User: The site on this GTP cyclohydrolase from Undibacterium combines helices and a strand, with hydrophobic side chains lying among charged ones. How can a nanobody cover the greasy surface while satisfying the polar groups around it?

Target sequence: MHYFLILVNYIRPLSEVDSHLQAHRDFLKTHYDAGHFLMSGARHPRDGGVILAQAPDVDTVAQWMKHDPFSVASVAEYQIIQWQASMSAAGWPLPEQAV

Starting nanobody: EVQLVESGGGVVQPGGSLRLSCAASGSISRIESMAWYRQAPGKQRELVALIIDPDETKSADSVKGRFTISRVNAKDTVYLQMNSLRPEDTALYYCYMSIFRNLRIRGYWGQGTLVTVSS

Here is the predicted structure of the unmutated complex.
């Protein structure tokens, strides 16, 4: 299992993006419930979002994101960044990754 | 560079059929989804049909039962079978593909193929 950052980049006006926002939140809930997504939120300025995820590989993450209502509606594009949590604050809620 | 090329448009009488095809070429790693959109004069572009996996499709209510989307993964090709065509189906039809490449998921559009339904 590896950590991923998913950068959600809006490519349409916010009014169009927002018309899909509830469906997007329902998609996120499915992946939170499955333990795939750990944290997410809007960027500032509001040109997209960030999702912190855990998955076996980048191809798995891409498979999930093809079902995102923002992707289905062509209102967002994505960049996927794999990273390793090698250091954390004491008592941080995310577990360190296994080697 | 990724390029999408549509074909199969034309003029057809009401009640007729057409089959649109779209092939992707260029530096393609993996196509995540394929779709057809249409735009009639003076209207916004709208989704006609989407295929994510061979058995996972969606279509607009206005075309359900008449249009069928399908894909051939080995050929990077998507088809739209259009049956029982109506004058209101007249539009420029665009191929769209969502492609995973270089750690990015991006959408690509074709140039469009015109479908005219008139008697």
């Amino acid at each position: 299992m590896h950590y991923f950052l998913i950068l959600v980049n809006y490519i349409r006006p916010l009014s169009e993006v927002d018309s899909h926002l509830q469906a997007h939140r329902d998609f996120l809930k499915t992946h939170y419930d499955a333990g795939h997504f750990l944290m997410s939120g809007a960027r500032h300025p509001r040109d997209g979002g960030v999702i912190l995820a855990q998955a076996p590989d980048v191809d798995t993450v891409a498979q999930w994101m093809k079902h995102d209502p923002f992707s289905v509606a062509s209102v967002a594009e994505y960049q996927i960044i794999q990273w390793q949590a090698s250091m954390s604050a004491a008592g941080w809620p995310l577990p360190e990754q296994a080697v | 560079e990724v390029q999408l090329v549509e074909s199969g448009g034309g003029v057809v009488q009401p009640g007729g059929s057409l089959r649109l095809s779209c092939a992707a070429s260029g530096s393609i790693s993996r196509i995540e989804s394929m779709a057809w959109y249409r735009q009639a004069p003076g209207k916004q572009r709208e989704l006609v049909a989407l295929i994510i996996d061979p058995d996972e499709t969606k279509s607009a209510d206005s075309v359900k039962g008449r249009f069928t989307i399908s894909r051939v993964n080995a050929k990077d090709t998507v088809y739209l079978q259009m049956n029982s065509l109506r004058p209101e189906d007249t539009a420029l039809y665009y191929c769209y593909m969502s492609i995973f490449r270089n750690l990015r998921i991006r959408g690509y559009w074709g140039q469009g193929t015109l479908v005219t339904v008139s008697s």

Advisor: It needs to match shape and replace the hydrogen bonds that buried groups lose with water. The structures and binding outcomes here are all predicted, not measured. Each step edits the parent sequence, meaning the best design so far. Numbering is sequential along each chain, not an antibody scheme, and residues belong to the nanobody unless marked as the target's.

User: Rate E32D with G107Y as positive, negative, or null for affinity.

Advisor: Negative, the prediction says. In CDR1, D32 lies against target K66 as E32 does. In CDR3, Y107 reaches target I11, S74 and A76, but glycine's backbone hydrogen bond to target E77 disappears, and F100 leaves target V58. The added contacts may not repay those losses.

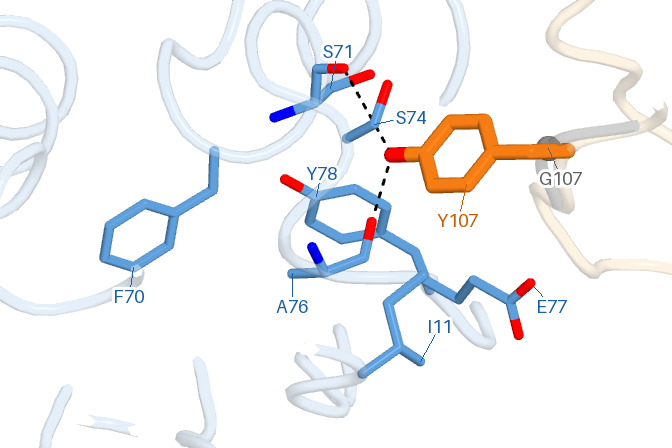
G107Y near target I11, S74, A76 and E77, with the old side chain gray, the new one orange and target residues blue. In every panel, a dashed line is a polar contact in that particular model; the description keeps to bonds found in a majority of the models.

User: Does Y96S with I105F sacrifice binding strength?

Advisor: Yes, a great deal of predicted strength is lost. S96 gives up tyrosine's contact with target S74. F105 keeps the backbone pairing with target Y78 but trades target M65 for K66. Either the missing ring at 96 or the bulkier residue at 105 could be responsible.

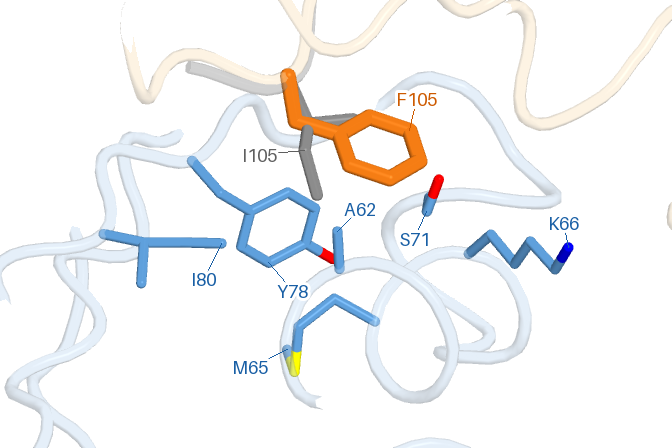
I105F among target A62, M65, K66 and Y78.

User: How does the L50M, F100I, I105V variant compare with the parent sequence in affinity?

Advisor: It is predicted to fall far short. M50 still touches target V72, but I100 loses target V58 and only grazes A62, while V105 no longer reaches target A62 or M65. Shrinking both CDR3 side chains probably leaves the helix poorly covered.

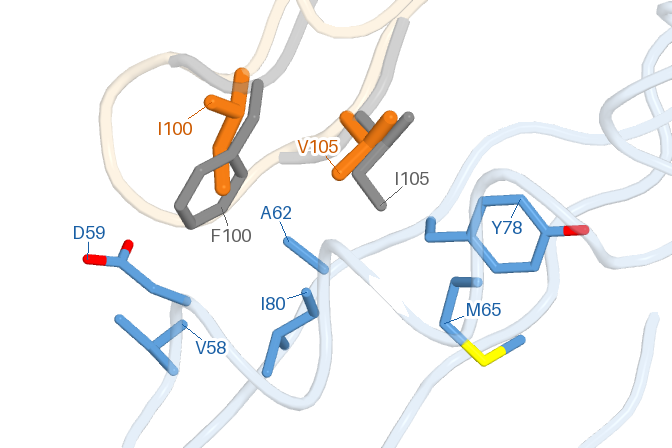
I105V and F100I beside target V58, A62, M65 and Y78.

User: Is the I52S, R104H, G107L variant a stronger binder?

Advisor: No, it is modelled as weaker. In CDR2, serine loses most of isoleucine's contact with target K66 and H67, and H104 lacks arginine's hydrogen bond to target Q79. L107 keeps its backbone bond and adds packing against target I11, S74 and E77, apparently without compensating.

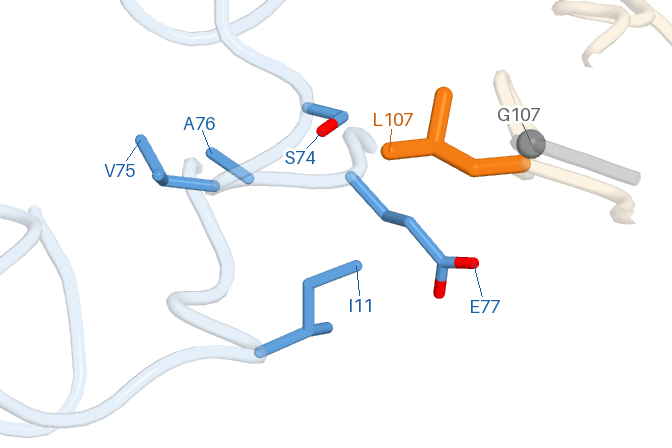
G107L next to target I11, S74 and E77.

User: How do you rate E32Y with D53G for affinity?

Advisor: Negative, as computed. Y32 adds contact with target A62, but G53 cannot form aspartate's salt bridge to target K66. L50 also leaves target V72, and F100 shifts from target V58 to I80, so the cost may extend beyond the missing charge.

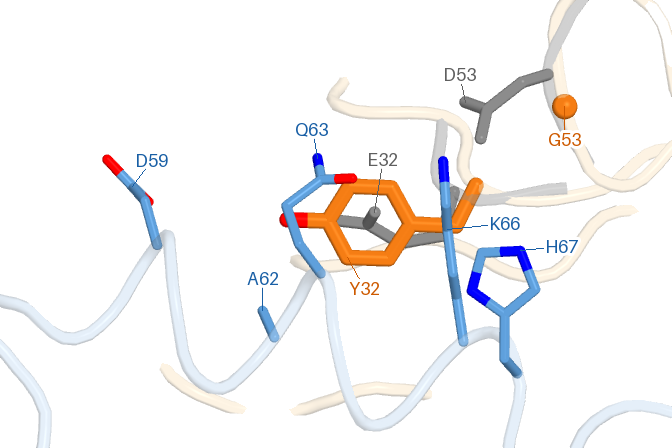
E32Y and D53G around target A62 and K66.

User: Do R30K, E32R and S98I together cost binding strength?

Advisor: Yes, predicted strength drops. R30 holds target D59 through a salt bridge and a hydrogen bond to its backbone, whereas K30 hardly reaches it. R32 takes over the bridge and I98 meets target S71, but G107 loses its bond to target E77. No single edit can be blamed.

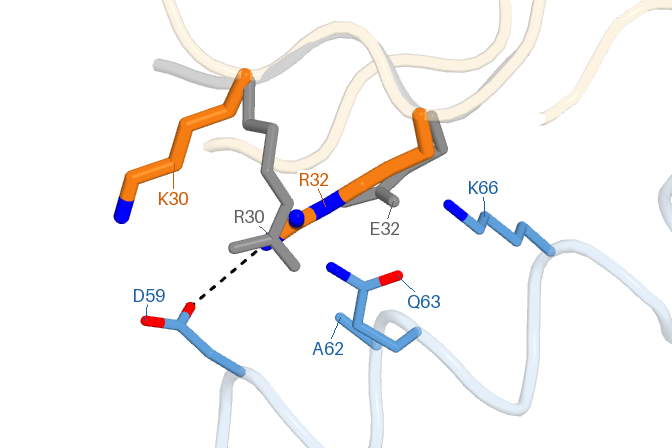
E32R and R30K near target D59 and K66.

User: I would like to know how F100I, L103I and R104L together compare with the parent sequence.

Advisor: Expected affinity is far lower. In the parent sequence, F100 and L103 cover target V58, and R104 hydrogen-bonds to target Q79. The variant cannot be placed reliably on the target, so there are no new contacts to explain the drop.

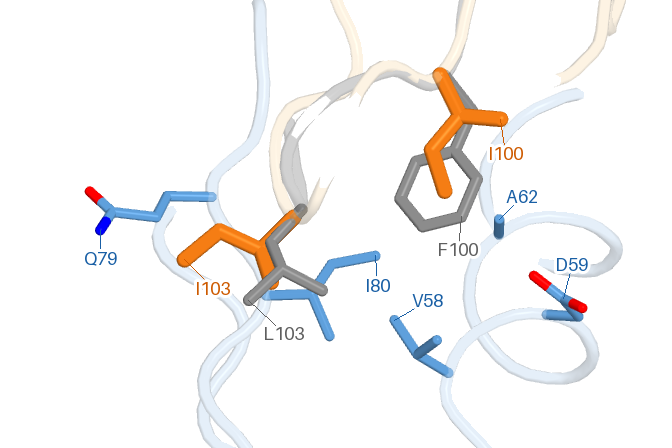
L103I and F100I with target V58, A62 and I80.

User: Does K58R with L103Y make a stronger binder?

Advisor: Yes, stronger by prediction, and both edits enter the parent sequence. Y103 retains leucine's contact with target V58 and backbone bond to target I80, and now also packs against I80. In CDR2, R58 brushes target V72, where lysine has no lasting contact. The ring's broader coverage is a plausible cause, though the edits are not separated.

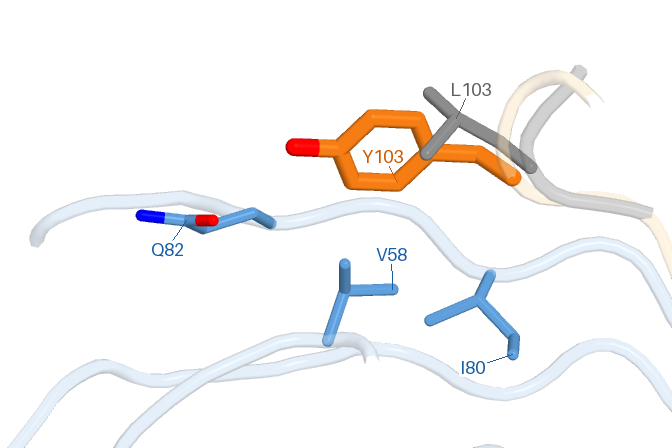
L103Y beside target V58, I80 and Q82.

User: Are R30S, E56Y and Y103F together positive, negative, or null?

Advisor: Most likely null for predicted affinity, so the parent sequence stays. F103 makes the same contacts as tyrosine, suggesting the hydroxyl is dispensable. S30 gives up the salt bridge to target D59, and Y56 loses a faint contact with target H67. New packing by E32 and I105 on the target helix may offset this.

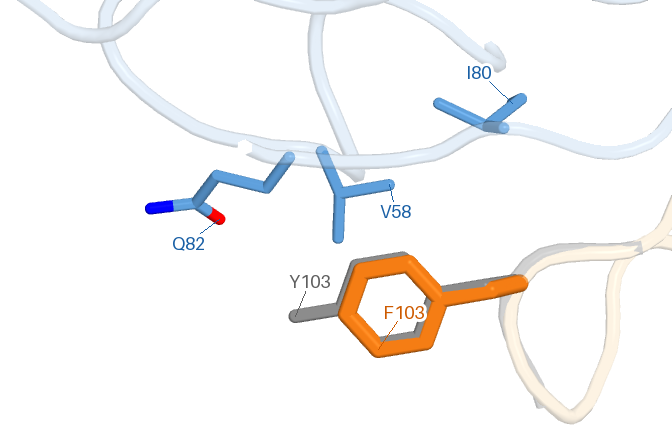
Y103F beside target V58, I80 and Q82.

User: Is binding strength sacrificed by D53V with I105W?

Advisor: Yes, heavily, in the model. V53 makes a backbone hydrogen bond with target K66. W105 gains target M65 and K66 but loses I80, and R30 drops its bond to the backbone of target D59. The contacts hardly explain so large a fall, though tryptophan may be too bulky between helix and strand.

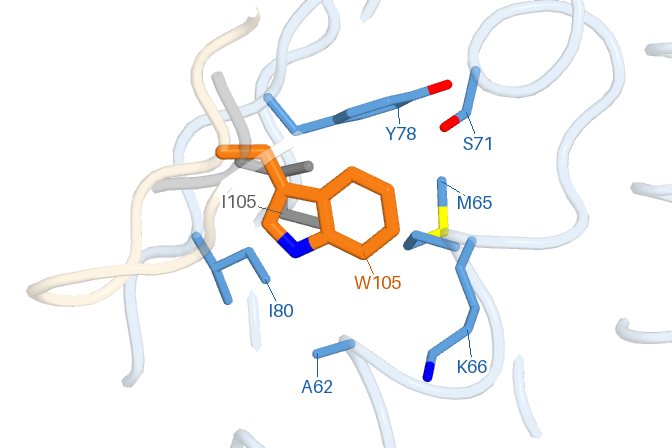
I105W among target A62, M65, K66 and Y78.

User: Where does R30M with F100K stand against the parent sequence?

Advisor: Far below it in computed affinity, with no trustworthy bound arrangement. Methionine cannot reproduce the salt bridge to target D59, and lysine would bring a charge to where phenylalanine covers target V58 and A62. Since the R30S variant tolerates losing that bridge, F100K is the likelier cause.

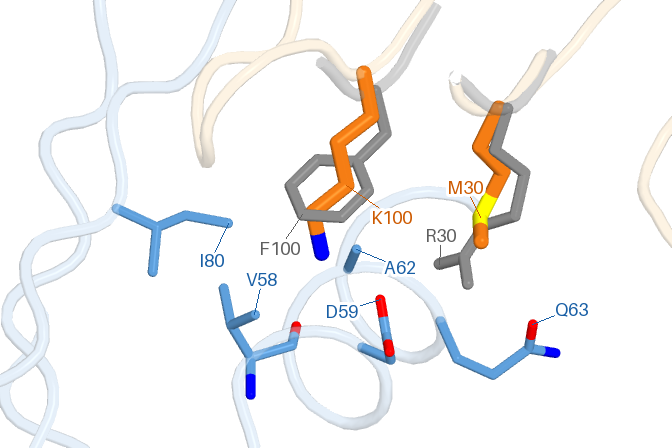
F100K and R30M, laid onto the parent sequence's pose, near target V58, D59 and A62.

User: Is the R30L, D53Y, S98R variant a stronger binder?

Advisor: Yes, it is predicted to be stronger, and all three edits carry forward. Where S98 makes no stable contact, R98 lies against target S71 and hydrogen-bonds to it and to the backbone of target A76. Arginine's reach and multiple donors seem suited to these oxygens. However, L30 also releases target D59 and Y53 gains a backbone bond with target K66, so the credit is uncertain.

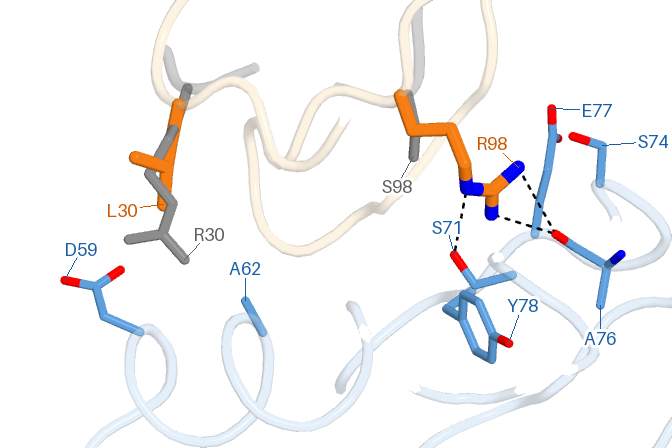
S98R and R30L with target D59, S71 and A76.

User: Rate Y103W with I105V for affinity.

Advisor: Strongly negative, as modelled. W103 shifts its packing from target I80 to Q82, and V105 loses target A62 and M65, although both backbone bonds survive. Both valine variants lose the same helix contacts, which suggests that isoleucine's extra carbon matters.

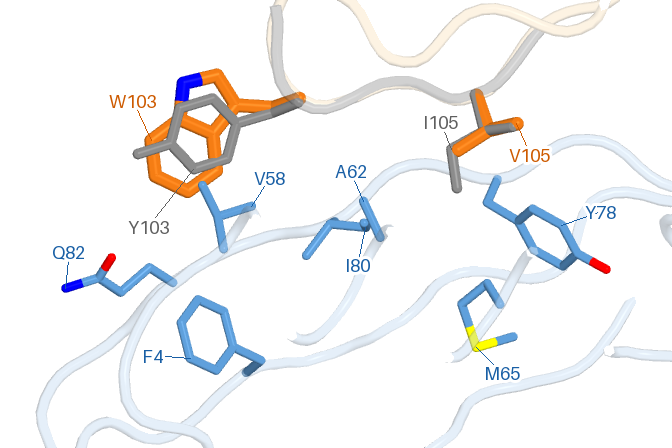
Y103W and I105V with target A62, M65, I80 and Q82.

User: Do Y96L, Y103Q and R106Y sacrifice binding strength?

Advisor: No, predicted strength is preserved, though the edits are not kept. L96 only skims target S74, which also loses its hydrogen bond from framework Y37. Q103 sheds the ring's packing but keeps the backbone bond to target I80, and Y106 rests on target E77 as arginine does. These side chains appear fairly replaceable.

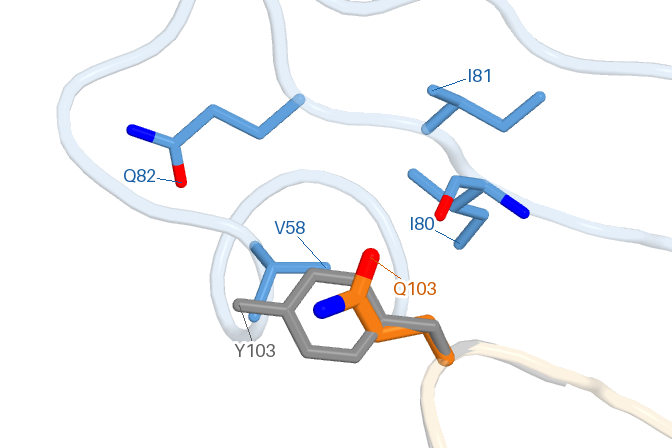
Y103Q near target V58, I80 and Q82.

User: How does Y53D with N102D compare with the parent sequence?

Advisor: It comes out ahead in predicted affinity and becomes the parent sequence. Restoring D53 replaces a backbone bond to target K66 with a salt bridge. E32 bonds to that lysine's backbone, and L30 settles on target A62 and Q63, while a few contacts elsewhere lapse. Charge pairing is a plausible reason, but D102 could contribute even though, like N102, it has no steady partner.

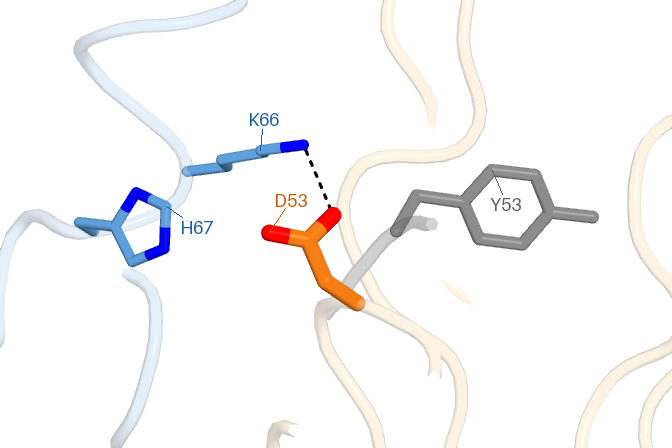
Y53D beside target K66 and H67.

User: Is Y103Q with R106N stronger than that parent sequence?

Advisor: No, it is computed as about equivalent, and neither edit is kept. Q103 again loses packing on target V58 and I80 while holding the backbone bond, and N106 still touches target E77. A positive charge at 106 seems unnecessary despite the neighbouring acid.

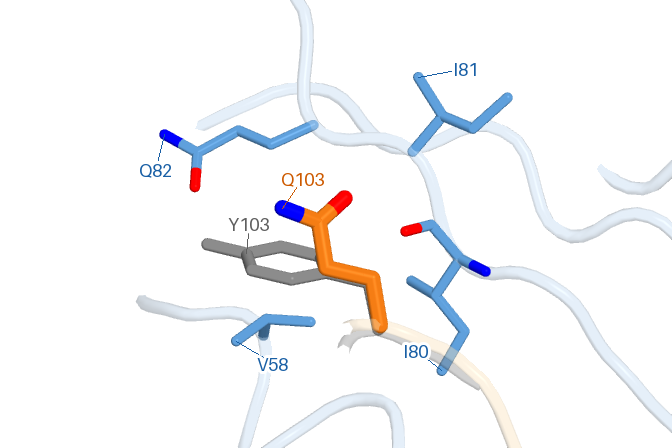
Y103Q with target V58, I80, I81 and Q82.

User: Is R98A with Y103H positive, negative, or null for affinity?

Advisor: Negative, by prediction. Alanine removes the hydrogen bonds to target S71 and A76. H103 stops packing on target I80 but keeps its backbone bond. Because the glutamine variants tolerate losing more packing at 103, the missing arginine probably accounts for the decline.

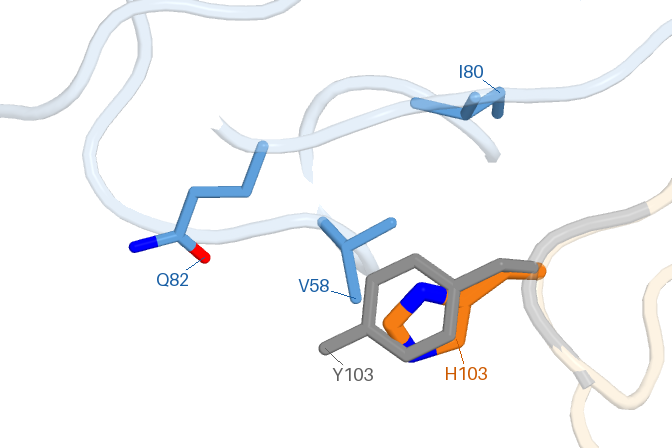
Y103H beside target V58, I80 and Q82.

User: Does R98K with F100L give up binding strength?

Advisor: Yes, expected strength falls. K98 keeps the bond to target A76 but loses target S71, suggesting that charge alone cannot replace arginine's branched head. L100 touches only target A62, where phenylalanine also spans V58 and I80, and Y96 leaves target S74. Either edit may contribute.

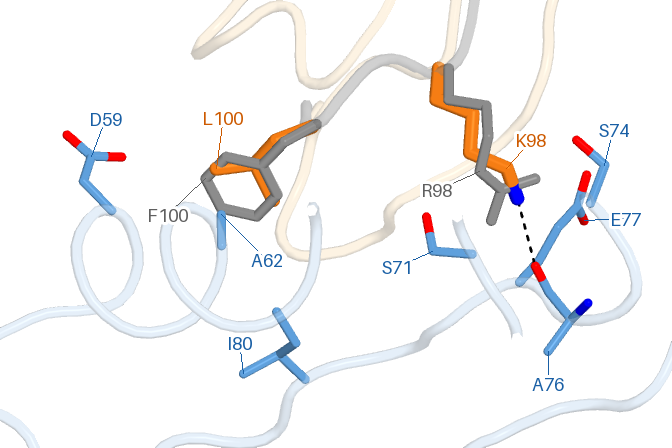
R98K and F100L with target A62, S71, A76 and I80.

User: Which design is best overall?

Advisor: The current parent sequence, which carries R30L, K58R, S98R, N102D and L103Y, with D53 restored. It is predicted to bind far better than the start, and its interface is modelled with confidence.

Its sequence: EVQLVESGGGVVQPGGSLRLSCAASGSISLIESMAWYRQAPGKQRELVALIIDPDETRSADSVKGRFTISRVNAKDTVYLQMNSLRPEDTALYYCYMRIFRDYRIRGYWGQGTLVTVSS

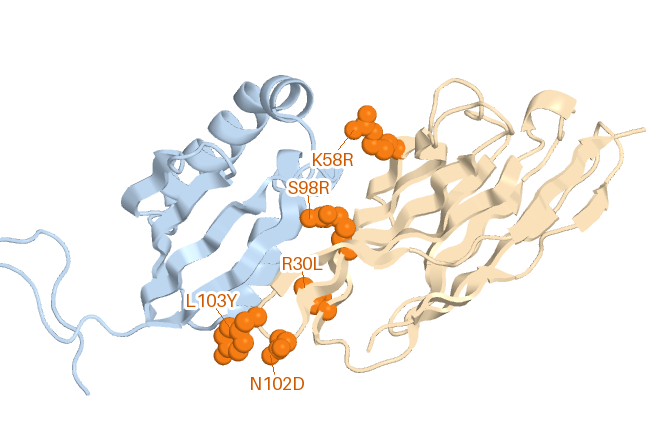
The whole final complex, with the target pale blue, the nanobody pale orange and side chains that differ from the start as orange spheres.

User: What does this target want from a binder?

Advisor: The predictions favor a CDR3 that pairs its backbone with the target strand, through 103 to target I80 and 105 to target Y78, while well-fitted hydrophobic side chains cover the adjacent helix. That means phenylalanine at 100, over target V58 and A62, and isoleucine at 105, against target M65. Around this core they favor arginine at 98, donating hydrogen bonds to target S71 and A76, and aspartate at 53, pairing with target K66, with hydrophobic I52 alongside. Positions 30, 103 and 106 accept more variety.

Because the edits come in groups, these preferences are inferences. The predictions argue against shrinking or enlarging I105, putting a smaller or charged residue at 100, and shortening R98. Both variants with bulk at 107 also fare worse, a reminder that touching more of the target need not improve a design.